Client: The site we want to cover mixes opposites: an apolar loop rich in proline and alanine, aromatic residues beside it, and charges of both signs close by. A binder has to bury the greasy part without leaving the charges unanswered. The target is a DUF192 domain-containing protein from Flavobacteriaceae, and the starting binder is a nanobody.
Target sequence: MIRKCIILSAILTISFLSSCKDDETEAPIETEEITFTKEGEATLLKPNGDTIQQIDIEIADNSYERQTGLMYRESMEDNRGMLFIYDNEAPRAFYMKNTYIPLDIIYFAADSTAVSFQKNAQPQDETSLPSGEPAQFVLELNAGLADDWNIEVGDKIDFERVD
Starting nanobody sequence: DVQLQESGGGSVQAGGSLTLSCTASGLIFRMAPMGWYRQAPGKERELIATITSDGKPFYKDSVQGRFIITRDNTGDNTKSTVTLQMNRLKPEDTAVYYCNTDVSRGIPETWGQGTRVTVSS

Structure prediction before any mutation:
């Protein structure tokens, strides 16, 4: 019995098995992400203190977490977001590299006041999305929510960590 | 990946001037804010000056009016040069100086070796 004939038969069998593995789309991906971990709550406020919206947040507060952000996520609930926290107030620039969710990006100064927006950031767009002004906090939301919630320059963010 | 190289450090007497240079390789640096940081002996690294991709400077109060940050994005579109002109130097300006960018995505945080500045009284 020749080893080469056995190997050829095994390869053909594997090929048929590979063809049979071409079905199925799995169950539909749930809109709820299994990787979301509530790390805090954020409240968006008008300058007079009126509540605009309260959301659950993940927090990116070190270089590694900020680099990753919402990359590779396929969806996010509208009542969720990510808050990026920096040690200093400085000009920022975000990118949509490896990011599949369309986002609104809100830049906040050290006093927690909204200073600028990058609305409707498109998936995988590697162009720069600058803050224009110095920022220390950055909030990412599903695209469209900044407008739907009437968030404006001068509005405030307040947040608390959950432990 | 990105590469950062600082140069122009040295020793100078108080009241003197130095010009630091930072050459950054990578297309992203032309599009990103750049900053100068310094770390004095026994202190944490601090951001002292930043410049936007279109050339708008921001300064920490301790260097405002003495230091001038500029950038040159002309020439090769994969390189950016950021310059820190340091005037009226004080002994308190003695530190290792670093350039970097702090963006949330697409650029790993990478620090160079820095350039040492010594200001003698």
């Amino acid at each position: 019995m020749i080893r080469k004939c056995i190997i050829l038969s095994a390869i053909l069998t594997i090929s048929f098995l590979s063809s049979c593995k071409d079905d199925e789309t799995e169950a539909p991906i749930e809109t709820e992400e299994i990787t979301f971990t509530k790390e805090g709550e954020a409240t968006l406020l008008k300058p007079n203190g009126d509540t605009i919206q309260q959301i659950d947040i993940e927090i990116a507060d070190n270089s590694y977490e900020r680099q990753t952000g919402l990359m590779y996520r396929e969806s996010m609930e509208d009542n969720r977001g990510m808050l990026f926290i920096y040690d200093n107030e400085a000009p920022r620039a975000f990118y949509m590299k490896n990011t599949y969710i369309p986002l609104d990006i809100i830049y906040f100064a050290a006093d927690s006041t909204a200073v600028s927006f990058q609305k409707n950031a498109q998936p995988q767009d590697e162009t720069s999305l600058p803050s224009g002004e110095p920022a220390q906090f950055v909030l990412e939301l599903n695209a469209g929510l900044a407008d739907d919630w009437n968030i404006e320059v001068g509005d405030k963010i307040d947040f608390e960590r959950v432990d | 990946d990105v590469q950062l190289q600082e140069s122009g450090g040295g020793s100078v007497q108080a009241g003197g001037s130095l010009t630091l240079s930072c050459t950054a390789s990578g297309l992203i640096f032309r599009m990103a804010p750049m900053g100068w940081y310094r770390q004095a002996p026994g202190k944490e690294r601090e951001l002292i000056a930043t410049i936007t991709s279109d050339g708008k400077p921001f300064y920490k109060d301790s260097v405002q009016g003495r230091f001038i940050i500029t950038r040159d994005n002309t020439g090769d579109n994969t390189k950016s040069t950021v310059t820190l002109q340091m005037n009226r130097l004080k002994p308190e300006d003695t530190a290792v100086y670093y350039c970097n960018t702090d963006v949330s995505r697409g650029i790993p945080e990478t620090w160079g070796q820095g350039t040492r500045v010594t200001v003698s009284s």

Consultant: Two things to hold on to. Numbers simply count along each chain as shown, so they are not a standard antibody scheme. And every structure and every effect on binding discussed here comes from a prediction model, not a laboratory measurement.

Client: Begin with CDR3, the nanobody's third binding loop. Would the Asp102Ser plus Ser104Gly variant bind the target better or worse than the reference, which for now is the starting design?

Consultant: Worse than the reference, the model predicts. The binder's Asp102 rests against the target's Tyr86 and forms a salt bridge with the target's Arg92. Ser102 makes only slight contact around Ala90, Pro91 and Arg92. At 104, a backbone hydrogen bond moves from the target's Gln67 to its Ala93, and side-chain packing on Phe84 and Phe94 disappears. Losing the negative charge opposite an arginine probably hurts, but the two swaps aren't separated.

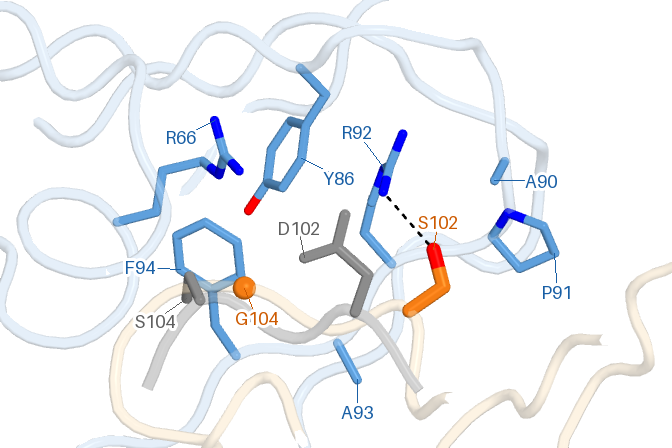
Asp102Ser and Ser104Gly, with the old side chains in gray, the new ones in orange, and target residues including Tyr86, Arg92 and Phe94 in blue. Here and below, any dashes link polar atoms that lie close in one sampled model; some don't hold up in repeat predictions, and the text doesn't count them.

Client: Next round: Met31Ile in CDR1, with Asp102Ser and Val103Phe in CDR3. Would these make the binder better?

Consultant: Probably not; it looks far worse in the predictions. In the reference, the binder's Met31 packs on the target's Ser128 and its backbone hydrogen-bonds there, Asp102 pairs with Arg92, and Val103 only grazes Tyr86 and Ala93. With all three swaps, the model can't settle on a reliable placement, so there are no new contacts to read. Asp102Ser again removes a charge, but the blame can't be divided among the three.

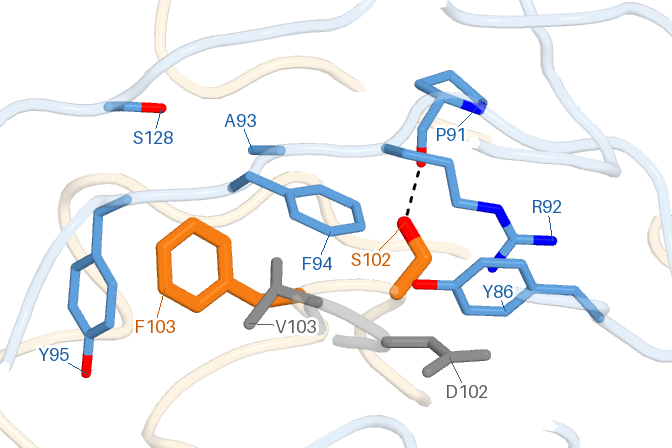
Asp102Ser and Val103Phe near the target's Tyr86, Arg92, Ala93 and Ser128.

Client: Categorise Phe58Lys, in CDR2: affinity-enhancing, affinity-reducing, or affinity-neutral?

Consultant: Affinity-reducing, and by a large margin, as predicted. The binder's Phe58 lies against the target's Pro91 and Pro134. The lysine version has no trustworthy pose. This is a single swap, so the effect belongs to position 58, and the likely reason is that a charged chain is a poor replacement for an aromatic ring between two prolines.

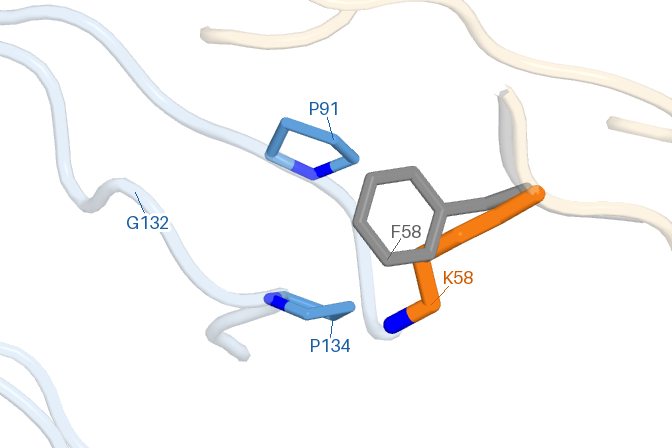
Phe58Lys, laid onto the earlier design's pose, beside the target's Pro91, Gly132 and Pro134.

Client: Is Val103Phe, on its own in CDR3, a neutral change as far as binding goes?

Consultant: No, it's predicted to be beneficial, and it becomes the reference. The binder's Val103 makes only glancing contact with the target's Tyr86 and Ala93, whereas Phe103 packs properly on Ala93. The neighbouring Arg105 also gains a backbone hydrogen bond to the target's Tyr95. A larger apolar side chain probably covers this apolar patch better. It also suggests that the trouble in the earlier triple swap came from its other members, singly or together.

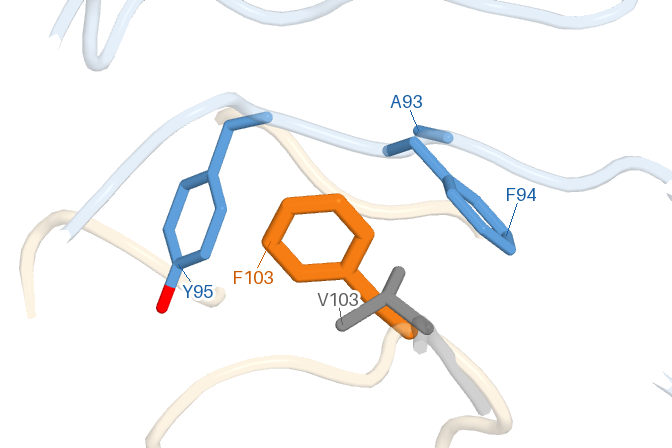
Val103Phe beside the target's Ala93, Phe94 and Tyr95.

Client: Now Pro108Thr, further along CDR3. Does that variant bind better or worse than the reference?

Consultant: Worse than the reference, by prediction. The binder's residue 108 has only a marginal contact with the target's Gln67, as proline or as threonine. What changes is elsewhere: Phe103 no longer packs on Ala93. The contacts don't show why a swap at 108 should cause that.

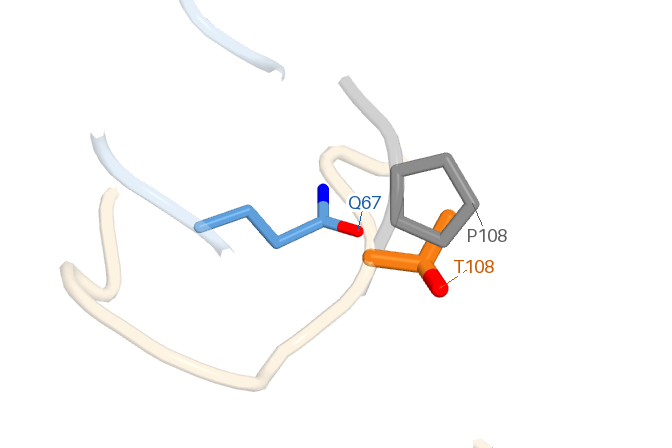
Pro108Thr near the target's Gln67.

Client: A round with three swaps: Lys56Gln and Phe58Glu in CDR2, and Ser104Ala in CDR3. Would they make the binder better?

Consultant: Probably not; the predicted result is far worse, with no dependable pose. In the reference, the binder's Lys56 and Ser104 make only light contacts, Lys56 with the target's Gly132 and Ser104 with a group including Arg66 and Phe94. Phe58 is the one packing firmly, on Pro91 and Pro134. Phe58Lys fails alone, so putting another charged residue there is a plausible contributor, though this round doesn't isolate it.

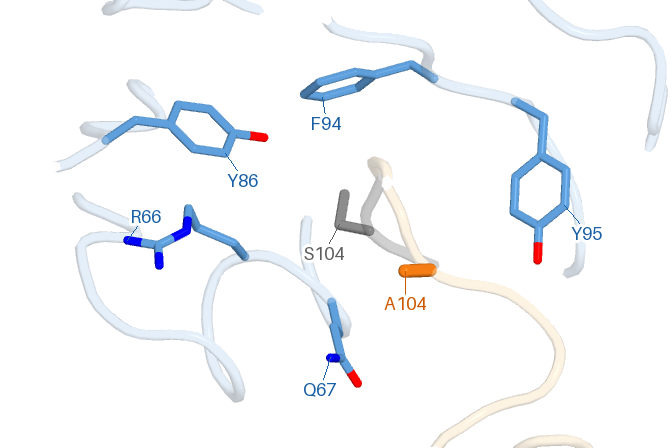
Ser104Ala near the target's Arg66, Gln67, Tyr86, Phe94 and Tyr95.

Client: Categorise the pair Pro33Tyr, in CDR1, and Gly106Tyr, in CDR3.

Consultant: Affinity-enhancing, the model predicts, and the pair is carried forward. The binder's Tyr33 packs on the same target residues as the proline did: Pro91, Arg92 and Ala93. Tyr106 adds more, since glycine barely met the surface while tyrosine packs on Ala93, Phe94, Tyr95 and Ser128 and hydrogen-bonds to Ser128. Some contacts are lost, including those of Ile28 with Tyr95 and Met31 with Ser128. Tyrosine can offer both an aromatic face and a polar group, which probably suits this mixed surface, but the gain belongs to the pair.

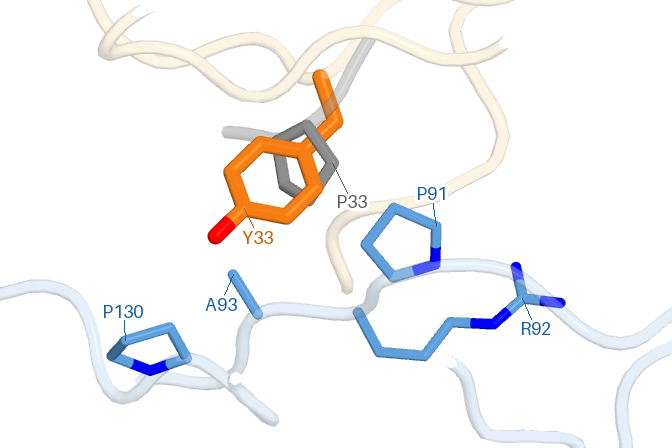
Pro33Tyr beside the target's Pro91, Arg92, Ala93 and Pro130.

Client: Is Arg105Tyr, in CDR3, a neutral change as far as binding goes?

Consultant: No, it's detrimental, and heavily so in the predictions. The binder's Arg105 forms a salt bridge with the target's Glu140, and its side chain hydrogen-bonds to the backbone of Arg66, Thr68 and Tyr95. Tyr105 keeps the backbone pairing with Ala93 and packs on Ala93 and Tyr95, but the salt bridge and those side-chain bonds go. Tyrosine carries no positive charge to answer Glu140, which is the likely cost.

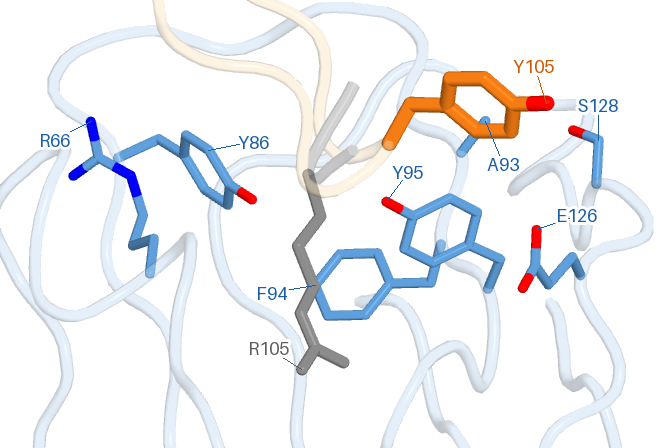
Arg105Tyr among target residues including Arg66, Ala93, Phe94 and Tyr95.

Client: Take Met31Ser in CDR1, Lys56Arg in CDR2 and Ser104Asn in CDR3 together. Better or worse than the reference?

Consultant: Better than the reference, as modelled, so all three are kept. The visible gain is at 56, where the binder's arginine side chain hydrogen-bonds to the backbone of the target's Gly132, which lysine merely grazed. Residue 31 has no steady contact before or after, and 104 still only brushes Ala93. Arg105 adds a bond to the backbone of Gln67, while Glu109 loses a backbone bond to Ser63. Arginine's extra hydrogen-bonding capacity may help, but no single swap can claim the result.

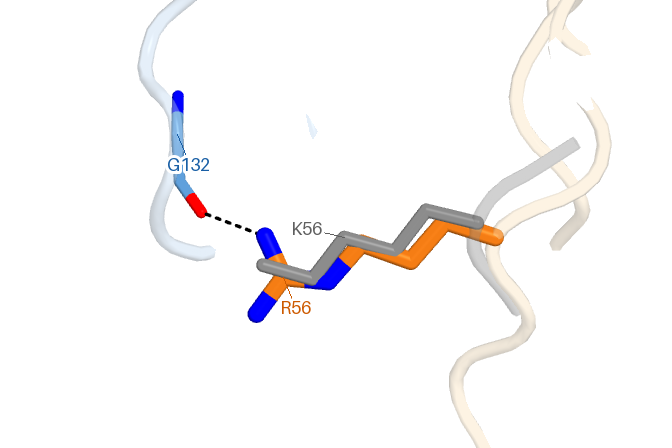
Lys56Arg beside the target's Gly132.

Client: Would Phe103Tyr, Arg105Asn and Glu109Ile, all in CDR3, make the binder better?

Consultant: Probably not; it looks far worse, with no pose the model trusts. At stake are the binder's Phe103 packing on the target's Ala90, Arg105 with its salt bridge to Glu140 and several hydrogen bonds, and Glu109 resting on Ser63. Asparagine is shorter than arginine and uncharged, so it can't replace that salt bridge. That probably matters, though the other two swaps may contribute.

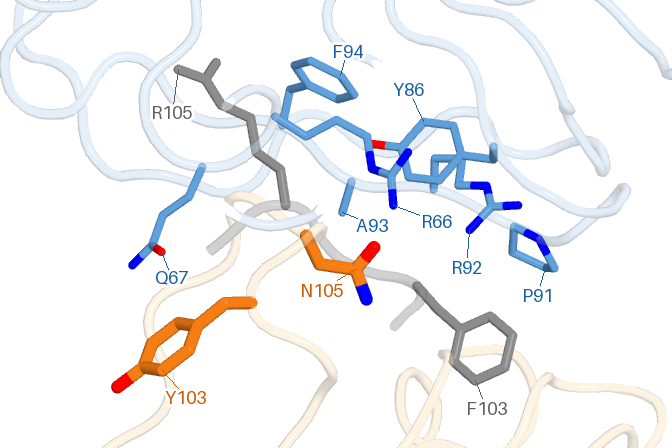
Phe103Tyr and Arg105Asn near target residues including Arg66, Gln67, Ala93 and Phe94.

Client: Categorise Phe103Asn, made alone.

Consultant: Affinity-reducing, with a large predicted drop. The binder's Phe103 packs on the target's Ala90, and the asparagine variant yields no reliable pose. A small polar side chain is probably a poor match for an apolar contact, which agrees with the gain from Val103Phe.

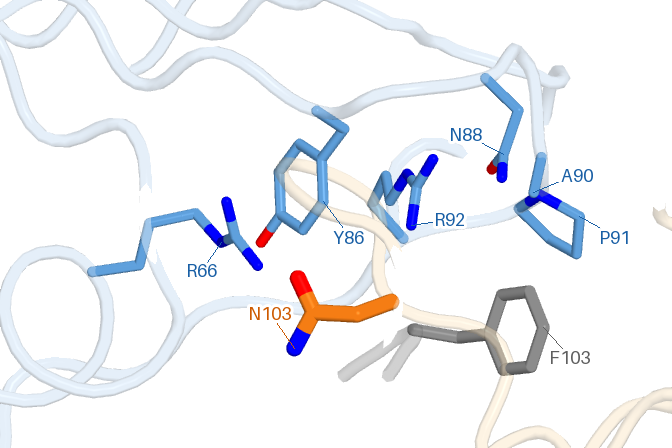
Phe103Asn, laid onto the earlier design's pose, near the target's Ala90, Pro91 and Arg92.

Client: Is the pair Tyr33Pro, in CDR1, and Asp102Leu, in CDR3, a neutral change?

Consultant: No, it's detrimental, by a wide predicted margin. The binder's Asp102 now forms a salt bridge with the target's Arg66 and a backbone hydrogen bond to Arg92. Leu102 packs on Ala90 and Pro91 instead. Pro33 still meets Pro91, Arg92 and Ala93, but the whole pose shifts, and Tyr37 loses its bond to Asn88. Leucine can't form a salt bridge, a likely part of the cost, but this pair doesn't separate the two positions.

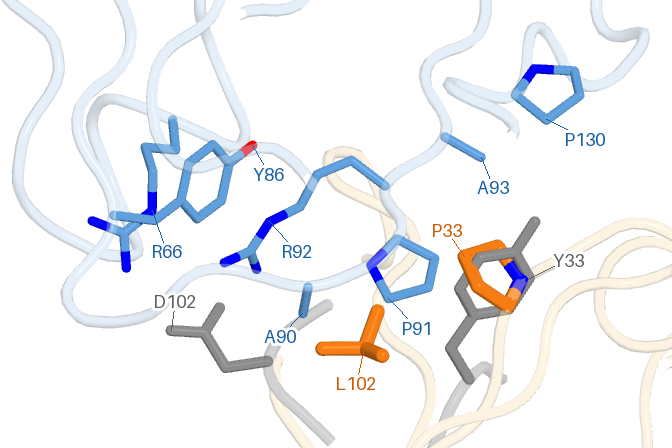
Tyr33Pro and Asp102Leu near the target's Arg66, Ala90, Pro91 and Arg92.

Client: Then Tyr33Pro by itself: better or worse than the reference?

Consultant: Far worse than the reference, the model predicts. The binder's Tyr33 packs on the target's Pro91, Arg92 and Ala93; Pro33 keeps only Pro91. Contacts also fade in CDR3, where Asp102 loses its backbone bond to Arg92 and Tyr106 its packing on Phe94. Arg56 gains a salt bridge with Glu133, evidently not enough to compensate. Proline's smaller, non-aromatic side chain probably covers less of the surface.

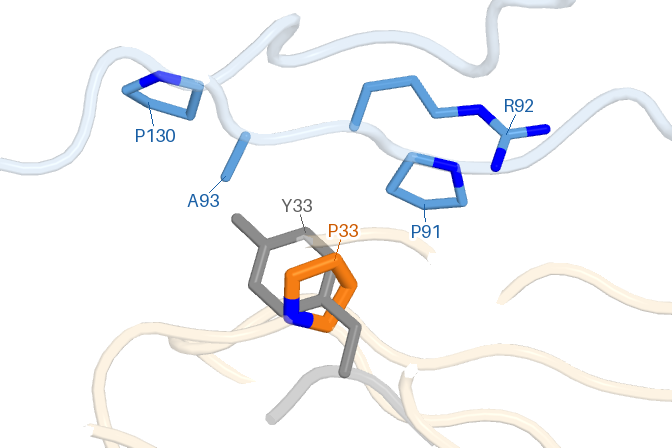
Tyr33Pro beside the target's Pro91, Arg92, Ala93 and Pro130.

Client: Would Asp102Leu with Arg105Tyr, both in CDR3, make the binder better?

Consultant: Probably not; it's predicted to be far worse, and the pose is unreliable. Both swaps remove a charge that has a partner: the binder's Asp102 pairs with the target's Arg66, and Arg105 with Glu140. Arg105Tyr is already damaging alone, in an earlier reference; what Asp102Leu adds isn't isolated here.

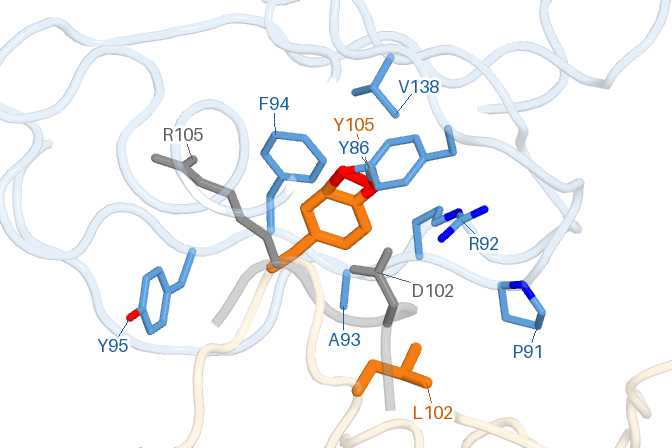
Asp102Leu and Arg105Tyr near target residues including Arg92, Ala93, Phe94 and Tyr95.

Client: Categorise Tyr33Pro, Asn104Ser and Tyr106Gly, taken together.

Consultant: Affinity-reducing, again by a large predicted margin. The binder's Gly106 scarcely reaches the target's Gln67 and Tyr95, giving up tyrosine's packing and its bond to Ser128. Arg105 also loses its bonds to the backbone of Arg66, Gln67 and Thr68. Residue 104 grazes Ala93 either way. Tyr33Pro is costly alone, so the share due to losing the second aromatic ring stays open.

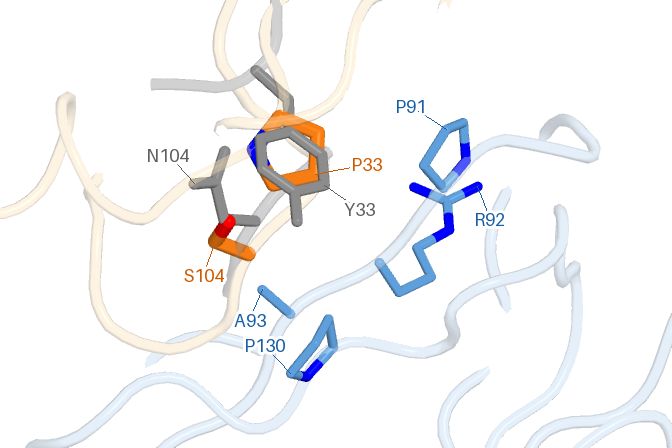
Tyr33Pro and Asn104Ser near the target's Pro91, Arg92, Ala93 and Pro130.

Client: Is Asp102Leu, as a single swap, neutral for binding?

Consultant: No, it's detrimental, and strongly so by prediction. The binder's Asp102 holds a salt bridge with the target's Arg66 and a backbone bond to Arg92; with leucine, no confident placement emerges. An apolar side chain probably can't satisfy a site flanked by two arginines.

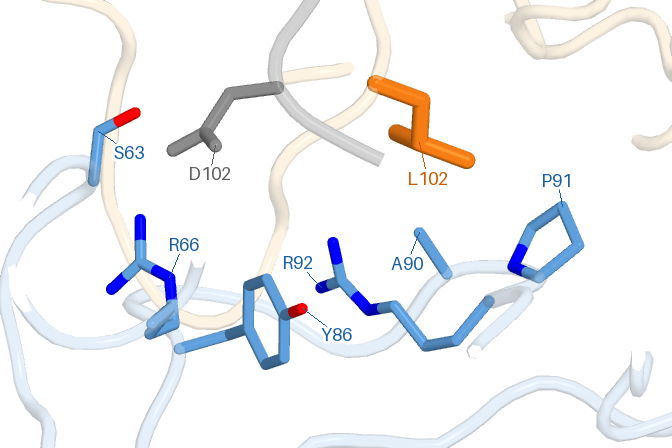
Asp102Leu, laid onto the earlier design's pose, near the target's Arg66, Tyr86 and Arg92.

Client: And Thr50Phe, in CDR2: better or worse than the reference?

Consultant: Far worse than the reference, according to the model. The binder's Thr50 packs on the target's Pro91, and the phenylalanine variant has no dependable pose. Phenylalanine is much bulkier, so there may be too little room, though without a pose that stays a guess.

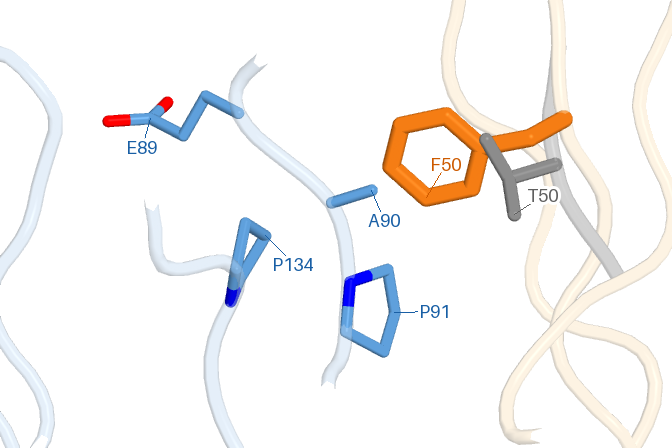
Thr50Phe near the target's Glu89, Ala90, Pro91 and Pro134.

Client: So which design stands at the end?

Consultant: The one from the Met31Ser, Lys56Arg and Ser104Asn round, which also carries Val103Phe, Pro33Tyr and Gly106Tyr. It is predicted to bind far better than the starting design.
Best design sequence: DVQLQESGGGSVQAGGSLTLSCTASGLIFRSAYMGWYRQAPGKERELIATITSDGRPFYKDSVQGRFIITRDNTGDNTKSTVTLQMNRLKPEDTAVYYCNTDFNRYIPETWGQGTRVTVSS

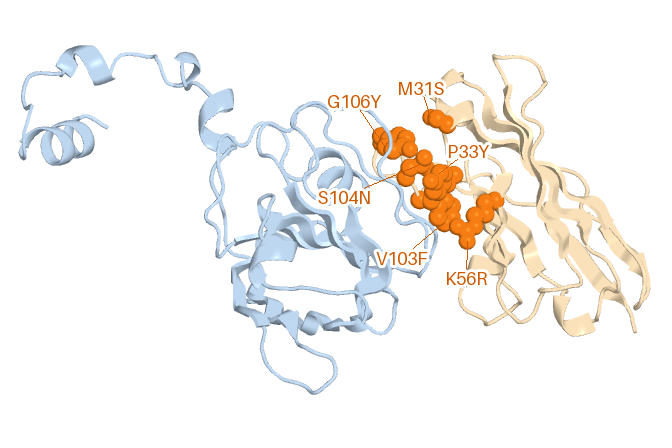
The whole complex, with the target in pale blue, the binder in pale orange, and the side chains that differ from the start as orange spheres.

Client: What does this target want from a binder, then?

Consultant: The predictions favor aromatic side chains over the apolar loop: phenylalanine at binder positions 58 and 103, and tyrosine at 33. Tyrosine at 106 looks useful, but it was never tested apart from 33. They favor charges that answer the target's own: aspartate at 102 facing Arg66 and Arg92, and arginine at 105 reaching Glu140 and nearby backbone. At 50, keep the small threonine against Pro91, because more aromatic bulk isn't always welcome. Arginine at 56 is promising, but its benefit is tangled with the swaps at 31 and 104, whose own preferences remain unresolved. Leave proline at 108, even though the contacts don't say why. Above all, avoid putting charge at 58, a small polar residue at 103, or an uncharged one at 102 or 105.